Engineer: The target is a heme-binding protein: MGGLDLSTAERLVEAAVAHARTLDVQISAAVVDAGGHLVAFARMDGAEVAGPTLAVDKAYTAVAQSTPTDELAVLCAPGGPLFGLQANGGGRYVIFGGGIPLRENGADGGRIVGGVGVSGAAVEDDTACARAAVAAFARSPTGVPLS

The starting minibinder is: GREELERQLEILKLERKRLFRVLSDDMHNFHDTTRELLQELATSPRSGDPEFQAYIERRIAEAAEEFVRAYGRDAAALAEVRAKIAEVKRRLAQ

Co-folded model of the target and the binder:
Amino acid sequence: MGGLDLSTAERLVEAAVAHARTLDVQISAAVVDAGGHLVAFARMDGAEVAGPTLAVDKAYTAVAQSTPTDELAVLCAPGGPLFGLQANGGGRYVIFGGGIPLRENGADGGRIVGGVGVSGAAVEDDTACARAAVAAFARSPTGVPLS
Amino acid sequence: GREELERQLEILKLERKRLFRVLSDDMHNFHDTTRELLQELATSPRSGDPEFQAYIERRIAEAAEEFVRAYGRDAAALAEVRAKIAEVKRRLAQ
């Protein structure tokens, strides 16, 4: 059992949802693996209709671009080095906050094993919920290193 | 009294939820508009024309300016509602 398994992905989705409850917001949360494929997803009751698609695409974007989606917003601004990126990827790339790559050992430079995406509230709240999932991953990874 | 504060809190939470939707709409509209303009630039018969490129970039800059004003206004409104919620919660805790 290597990499990001279902049990871990479900735990990370639950961490994002738990944090959303503390903020009193209703979100959709998604976890994708290193190939960008959906592993786990939850939609809170009352979450906005666009949230499920955006949560998955934020998680996908974070893995595909190896970058948190709020950092992509800066890079993709007019005059930025990735300007125009949102016209690529078949329309899936989301360049605003709420998506964060999951890295081995939680460190910068660690290998990407998946991504988390959150959508449904203010962008700052979406990002905070995604960070809660990242923190949960850092505290208790799968216990089996990706190889 | 307590009943009035609880009613105030309920009303404020509904306004907060409305503002979440408004902020989400602001962001989605700007993202979609920008993507559509960039797609138009990429697929147009004029895609190699510097004048057309400058026109599209100006349109995106205008959309960005409108987004900054709208999102900034709506985010400020959300911050005010959150401050009022915090104050009502403090009074209820006494």
């Amino acid at each position: 059992m290597g990499g990001l398994d279902l049990s871990t992905a479900e735990r990370l989705v639950e961490a994002a949802v738990a944090h959303a409850r503390t903020l009193d917001v209703q979100i959709s949360a998604a976890v994708v693996d290193a190939g960008g494929h959906l592993v786990a997803f939850a939609r809170m009751d009352g979450a906005e209709v666009a949230g499920p698609t955006l949560a998955v695409d934020k998680a996908y974007t974070a893995v595909a671009q190896s970058t948190p989606t709020d950092e992509l917003a800066v890079l993709c601004a007019p005059g930025g080095p990735l300007f125009g990126l949102q016209a690529n990827g078949g329309g899936r790339y989301v360049i605003f906050g709420g998506g964060i790559p999951l890295r081995e050992n939680g460190a910068d430079g660690g290998r990407i094993v998946g991504g988390v995406g959150v959508s449904g509230a203010a962008v700052e709240d979406d990002t905070a919920c995604a960070r809660a999932a990242v923190a949960a991953f850092a505290r208790s990874p799968t216990g089996v290193p990706l190889s | 009294g307590r009943e009035e504060l609880e009613r105030q809190l309920e009303i404020l939470k509904l306004e907060r939820k409305r503002l979440f939707r408004v902020l989400s709409d602001d962001m989605h509209n700007f993202h979609d508009t920008t993507r559509e303009l960039l797609q138009e630039l990429a697929t147009s018969p004029r895609s190699g024309d510097p004048e057309f490129q400058a026109y599209i970039e100006r349109r995106i800059a205008e959309a960005a300016e409108e987004f900054v004003r709208a999102y900034g206004r709506d985010a400020a409104a959300l911050a005010e509602v959150r401050a009022k919620i915090a104050e009502v919660k403090r009074r209820l805790a006494q």

Analyst: Every structure and binding effect here is inferred by computation rather than observed.

Engineer: In what direction, if any, would swapping the binder's leucine 23 to glutamine, leucine 78 to valine and arginine 82 to glutamine move binding?

Analyst: Downward, by prediction, with no reliable placement on the target. Both leucines only graze target Ala122, but Arg82 pairs with target Asp125. Losing that salt bridge may matter, though no swap is isolated.

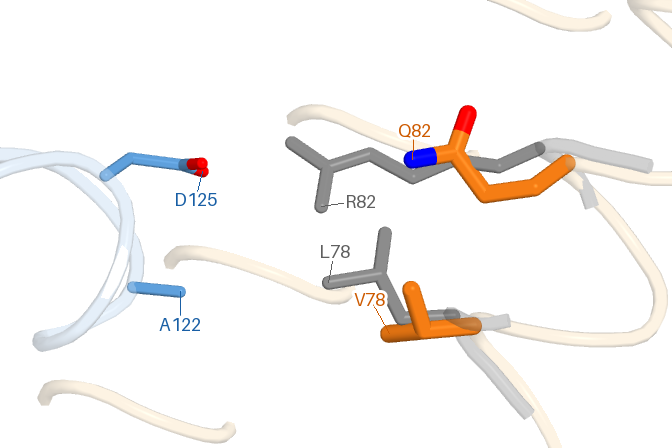
Arginine 82 to glutamine and leucine 78 to valine, overlaid on the earlier pose near target Ala122 and Asp125, with old side chains gray, new ones orange and target residues blue. The close-ups each come from a single predicted structure, whose polar contacts are dashed; some don't hold up in repeat predictions, and the text doesn't count them.

Engineer: Does serine 24 to valine, with threonine 34 to serine, give a stronger binder?

Analyst: No, predicted weaker, and its position is uncertain. Valine cannot keep Ser24's hydrogen bond to target Glu48, while Thr34 only brushes target Gln86. The starting sequence remains the working design.

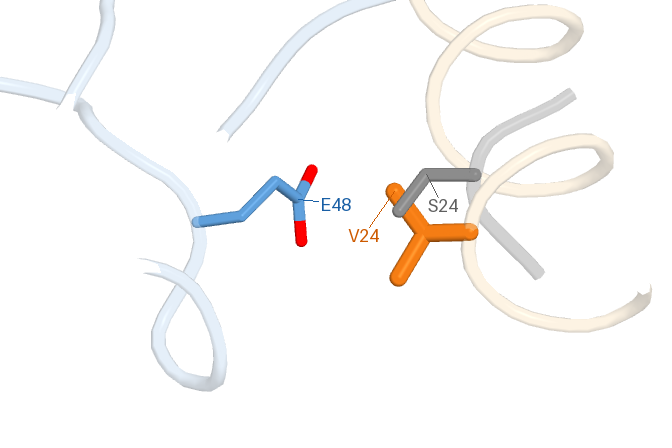
Serine 24 to valine beside target Glu48.

Engineer: How does leucine 14 to alanine, phenylalanine 20 to methionine and threonine 34 to serine stack up?

Analyst: Ahead in predicted binding, so this becomes the working design. Met20 keeps Phe20's contact with target Val25 but leaves Ala121. Ser34 hydrogen-bonds to target Gln86, and binder His31 to target Ile95's backbone. Position 14 has no lasting contact either way. The added hydrogen bonds plausibly help.

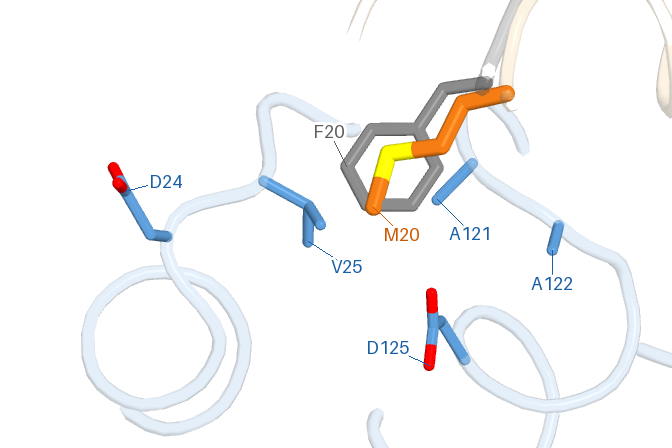
Phenylalanine 20 to methionine near target Val25 and Ala121.

Engineer: Which way would arginine 16 to lysine and isoleucine 60 to leucine move binding?

Analyst: Sharply downward in the prediction, with no dependable pose. Arg16 lies against target Asp24 in a salt bridge, and Ile60 rests on target Phe83. Charge and hydrophobicity are preserved, so shape may matter at either site.

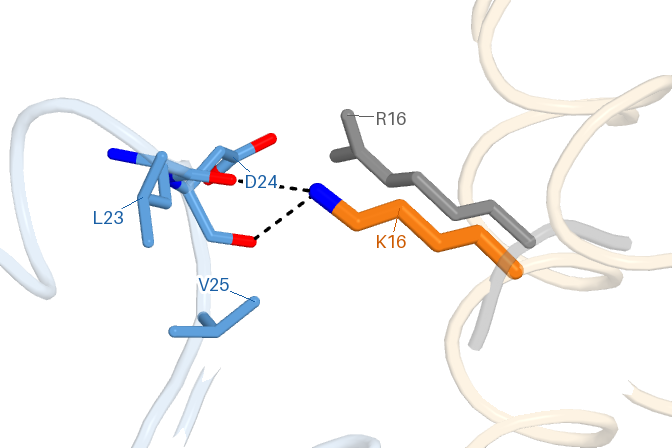
Arginine 16 to lysine near target Asp24.

Engineer: Is serine 24 to valine, alone on the working design, a stronger binder?

Analyst: Yes, predicted stronger, and it is carried forward. Val24 trades the hydrogen bond to target Glu48 for nonpolar contact with target Ala121. Binder Met20 shifts from target Val25 to Ala121 and Ala122, and binder Tyr71 hydrogen-bonds to target Val123's backbone. Valine fared badly alongside Ser34 earlier, so its benefit seems to depend on the swaps at 14 or 20.

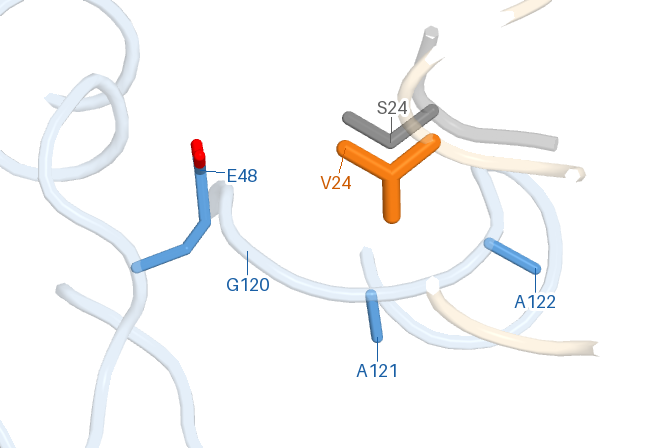
Serine 24 to valine near target Glu48 and Ala121.

Engineer: How does arginine 35 to serine with alanine 61 to phenylalanine compare?

Analyst: Roughly level, as computed, so neither is kept. Position 35 loosens its contact with target Gln86, and 61 with target Pro78. Those contacts may contribute little.

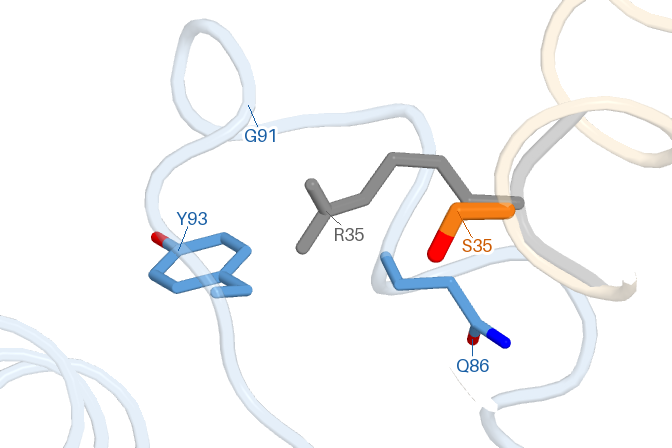
Arginine 35 to serine near target Gln86.

Engineer: Where would arginine 16 to phenylalanine, methionine 27 to tryptophan and glutamate 57 to glutamine take binding?

Analyst: Far downward, by prediction, and the complex cannot be placed reliably. Phenylalanine cannot form a salt bridge with target Asp24, and tryptophan may crowd target Phe96 and Val123, where Met27 fits. Glu57's contact with target Phe83 could also suffer.

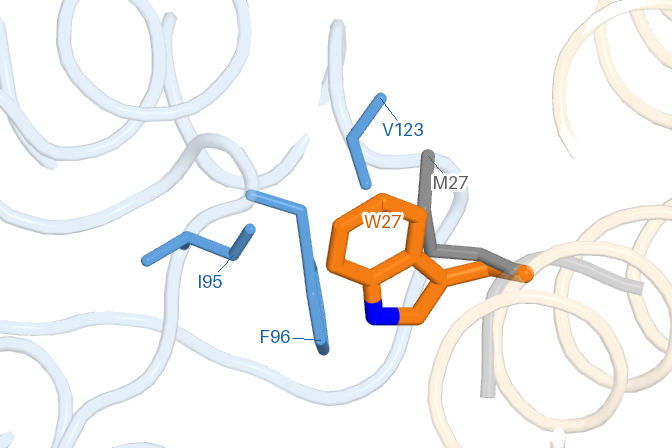
Methionine 27 to tryptophan, overlaid on the earlier pose near target Phe96 and Val123.

Engineer: Is the variant with leucine 23 to tyrosine, leucine 38 to valine and glutamine 39 to alanine stronger?

Analyst: No, predicted much weaker. Tyr23 keeps target Ala122 and adds a hydrogen bond to Glu124. Val38 keeps target Phe83, Gly84 and Gln86 and adds Ala87, which position 39 still only skims. Those contacts don't explain the drop, but binder Glu57 loses target Phe83 and binder Tyr71 loses its backbone hydrogen bond.

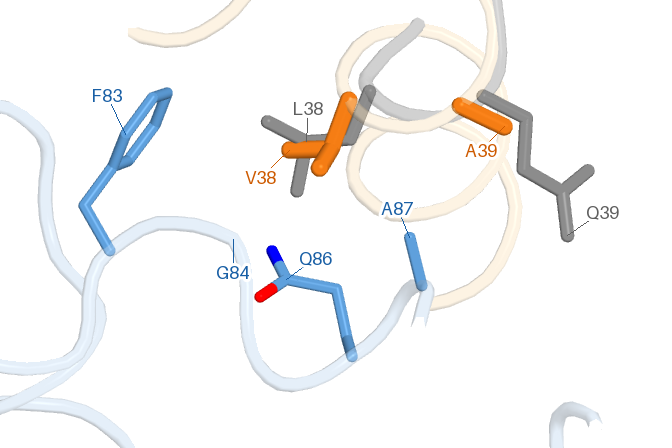
Leucine 38 to valine and glutamine 39 to alanine near target Phe83, Gly84, Gln86 and Ala87.

Engineer: How does valine 24 to alanine, leucine 38 to phenylalanine and arginine 82 to glutamate stack up?

Analyst: Far behind in predicted binding, with no trustworthy arrangement. Alanine offers target Ala121 less surface, phenylalanine may crowd the target loop around Gly84, and glutamate would repel target Asp125. Any could contribute.

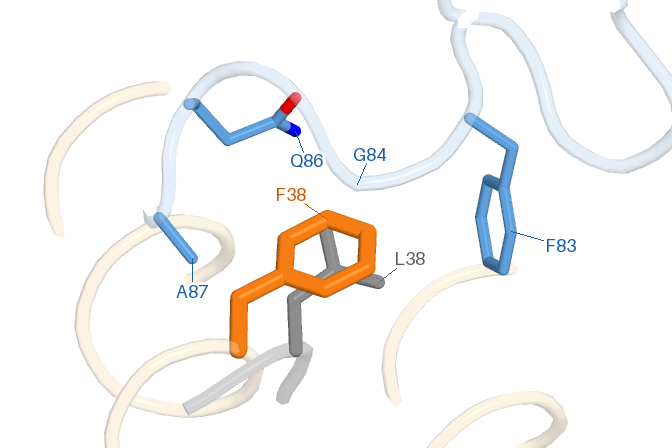
Leucine 38 to phenylalanine near target Phe83, Gly84 and Gln86.

Engineer: In what direction would methionine 27 to arginine move binding?

Analyst: Steeply downward, as modelled. Arg27 still meets target Phe96 and Val123, adding a salt bridge to Asp126 and a hydrogen bond to Ala121's backbone. But it sits near the target's positive Lys58, and binder His28, His31 and Arg35 lose interactions. Repulsion and burying a charge probably outweigh the gains.

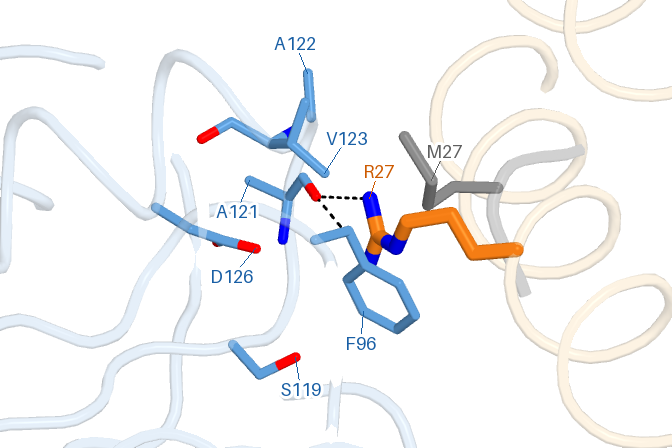
Methionine 27 to arginine among target Phe96, Ala121, Val123 and Asp126.

Engineer: Does methionine 20 to leucine with arginine 82 to tyrosine bind more strongly?

Analyst: No, the prediction is far weaker, and the pose is unresolved. Branched leucine may fit target Ala121 and Ala122 less well than flexible methionine, and tyrosine removes the charge pairing with target Asp125.

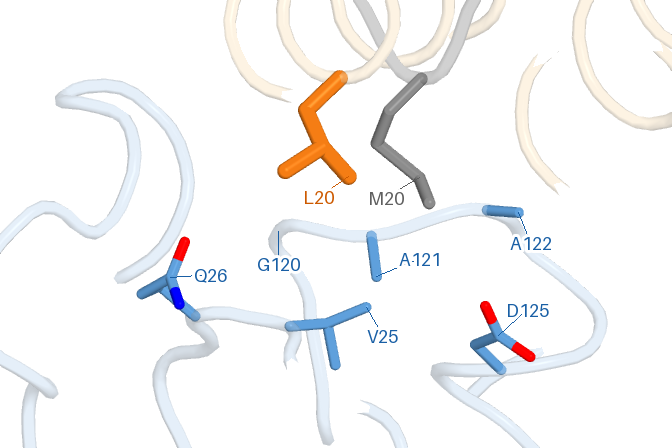
Methionine 20 to leucine near target Ala121 and Ala122.

Engineer: How does histidine 28 to asparagine compare?

Analyst: Behind, computationally. The histidine ring lies against target Leu54 and Phe96, which the smaller asparagine scarcely reaches. Binder His31 also loses its hydrogen bond to target Ile95. The ring seems to fill useful space.

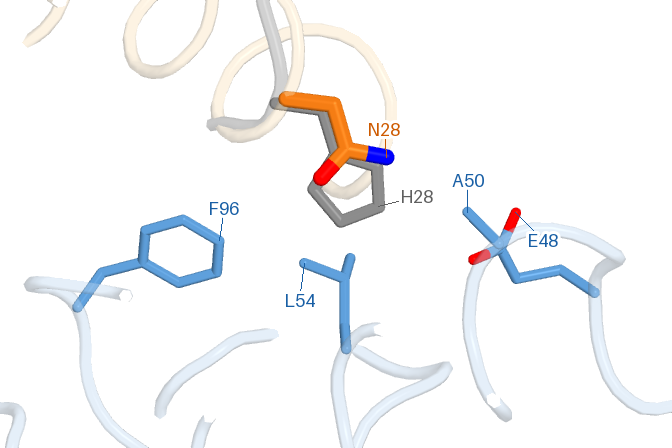
Histidine 28 to asparagine near target Leu54 and Phe96.

Engineer: Which way would leucine 38 to asparagine and alanine 75 to leucine move binding?

Analyst: Upward, by prediction, making a new working design. Asn38 gives up leucine's contact with target Phe83 but hydrogen-bonds to Gly84's backbone and to Gln86. Leu75 reaches target Glu124, where alanine had no steady contact. Binder His31 also bonds to target Gln86, and binder Leu41 covers Phe83. An amide plausibly suits this loop's polar groups, though either swap could be responsible.

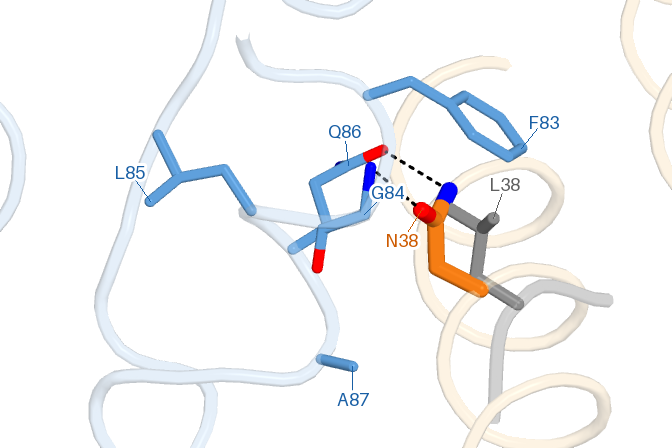
Leucine 38 to asparagine near target Phe83, Gly84 and Gln86.

Engineer: Is methionine 27 to tyrosine with asparagine 38 to threonine stronger?

Analyst: No, predicted much weaker. Tyr27 keeps target Phe96 and Val123 and hydrogen-bonds to Ala121's backbone and Asp126. Thr38 contacts target Gly84 and Ala87 but lacks asparagine's hydrogen bonds. Binder His28, His31 and Arg35 lose interactions, as with Arg27, suggesting that larger residues at 27 disturb their neighbours.

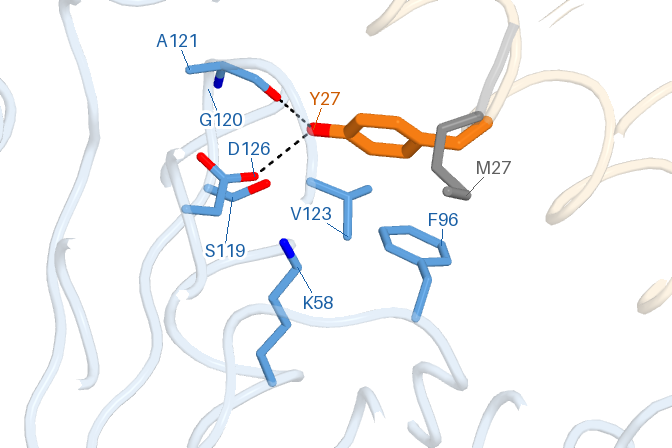
Methionine 27 to tyrosine near target Phe96, Ala121, Val123 and Asp126.

Engineer: How does glutamine 39 to leucine with isoleucine 60 to valine stack up?

Analyst: Ahead, as computed, and both are kept. Leu39 settles against target Ala87, which glutamine only grazed. Val60 retains target Pro78 and Phe83, while binder Ala61 gains Pro78 and binder Glu57 hydrogen-bonds to target Gly79's backbone. Asn38 loses its bond to target Gln86, but a snugger fit may compensate.

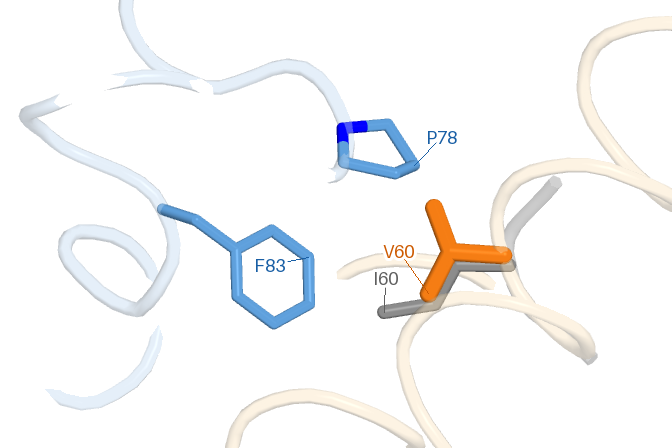
Isoleucine 60 to valine beside target Pro78 and Phe83.

Engineer: Where would leucine 41 to phenylalanine and alanine 61 to proline take binding?

Analyst: Far downward, in the prediction. Phe41 loses leucine's contact with target Phe83. Pro61 still meets target Pro78, but proline may distort the binder's second helix, and binder Glu57 loses its backbone hydrogen bond.

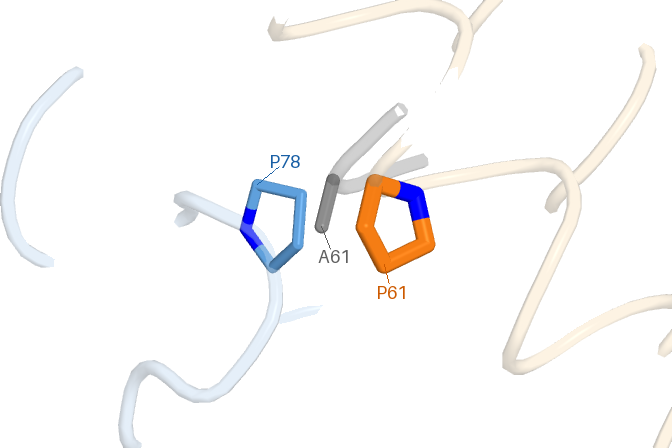
Alanine 61 to proline beside target Pro78.

Engineer: Does arginine 16 to histidine, methionine 20 to tyrosine and leucine 75 to lysine give a stronger binder?

Analyst: No, predicted weaker. Tyr20 adds target Val25 and hydrogen bonds to Ala122's backbone and Asp125, and Lys75 forms a salt bridge with target Glu124. However, His16 lets go of target Asp24, binder Arg82 loses target Asp125, and binder Tyr71 loses its backbone bond. The original pairings appear more valuable.

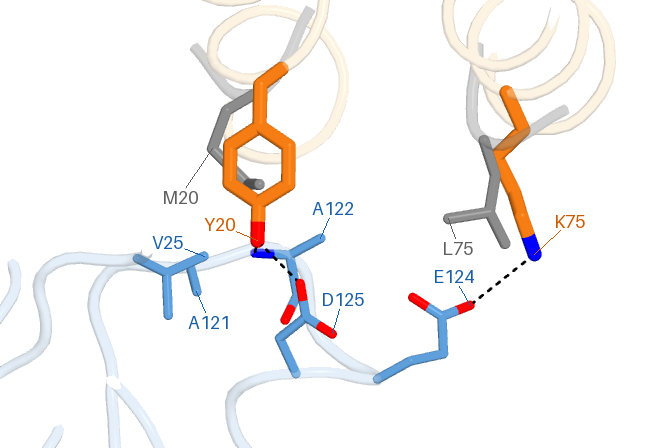
Methionine 20 to tyrosine and leucine 75 to lysine near target Val25, Ala122, Glu124 and Asp125.

Engineer: How does histidine 28 to tryptophan, arginine 35 to asparagine and glutamate 57 to leucine compare?

Analyst: Far behind in predicted binding, with no credible pose. Tryptophan may overfill the space by target Leu54 and Phe96, and leucine lacks a side-chain partner for target Gly79's backbone. Arg35's contact with target Gln86 seemed dispensable earlier, making that swap a less likely cause.

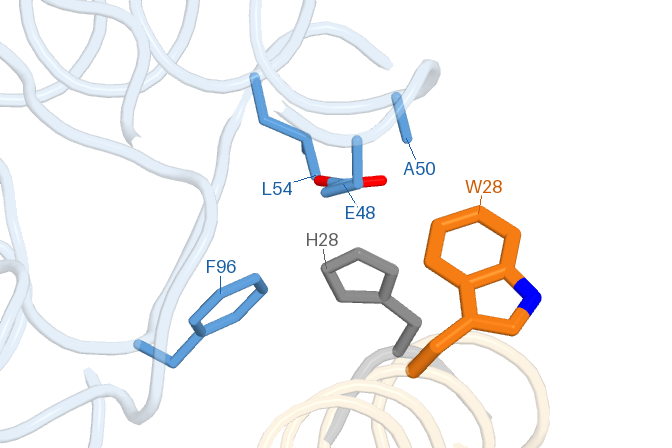
Histidine 28 to tryptophan, overlaid on the earlier pose near target Leu54 and Phe96.

Engineer: Which design is best overall?

Analyst: The working design that gained Leu39 and Val60, which has a confidently modelled interface and is predicted to bind far better than the start: GREELERQLEILKAERKRLMRVLVDDMHNFHDTSRELNLELATSPRSGDPEFQAYIERRVAEAAEEFVRAYGRDLAALAEVRAKIAEVKRRLAQ

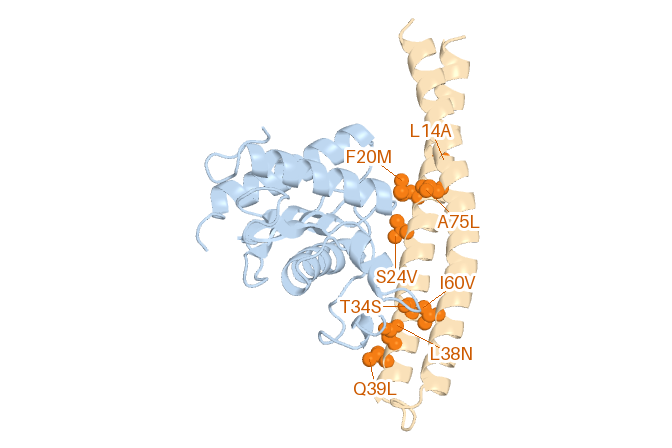
The final complex, with the target pale blue, the binder pale orange and side chains differing from the start as orange spheres.

Engineer: What does this target want from a binder?

Analyst: The predictions favor a close-fitting centre: binder Met27 against target Phe96 and Val123, His28 against Leu54 and Phe96, and His31 along Val94 to Phe96. Modest nonpolar residues suit the surrounding patches, with binder Met20 and Val24 at target Ala121, Leu39 at Ala87, Leu41 and Val60 at Phe83, and Leu75 alongside Glu124.

They also favor hydrogen bonds from binder His31 and Ser34 to target Gln86, and from binder Asn38, Glu57 and Tyr71 to the target backbone. Binder Arg16 and Arg82 pair with target Asp24 and Asp125, and every variant replacing either falls behind, though always alongside other swaps.

The clearest things to avoid are arginine at 27 and shrinking His28 to asparagine. Grouped swaps also argue against bulky aromatics at 27, 28, 38 or 41, and against proline within a helix. A new hydrogen bond or salt bridge may not pay if it dislodges the contacts around it.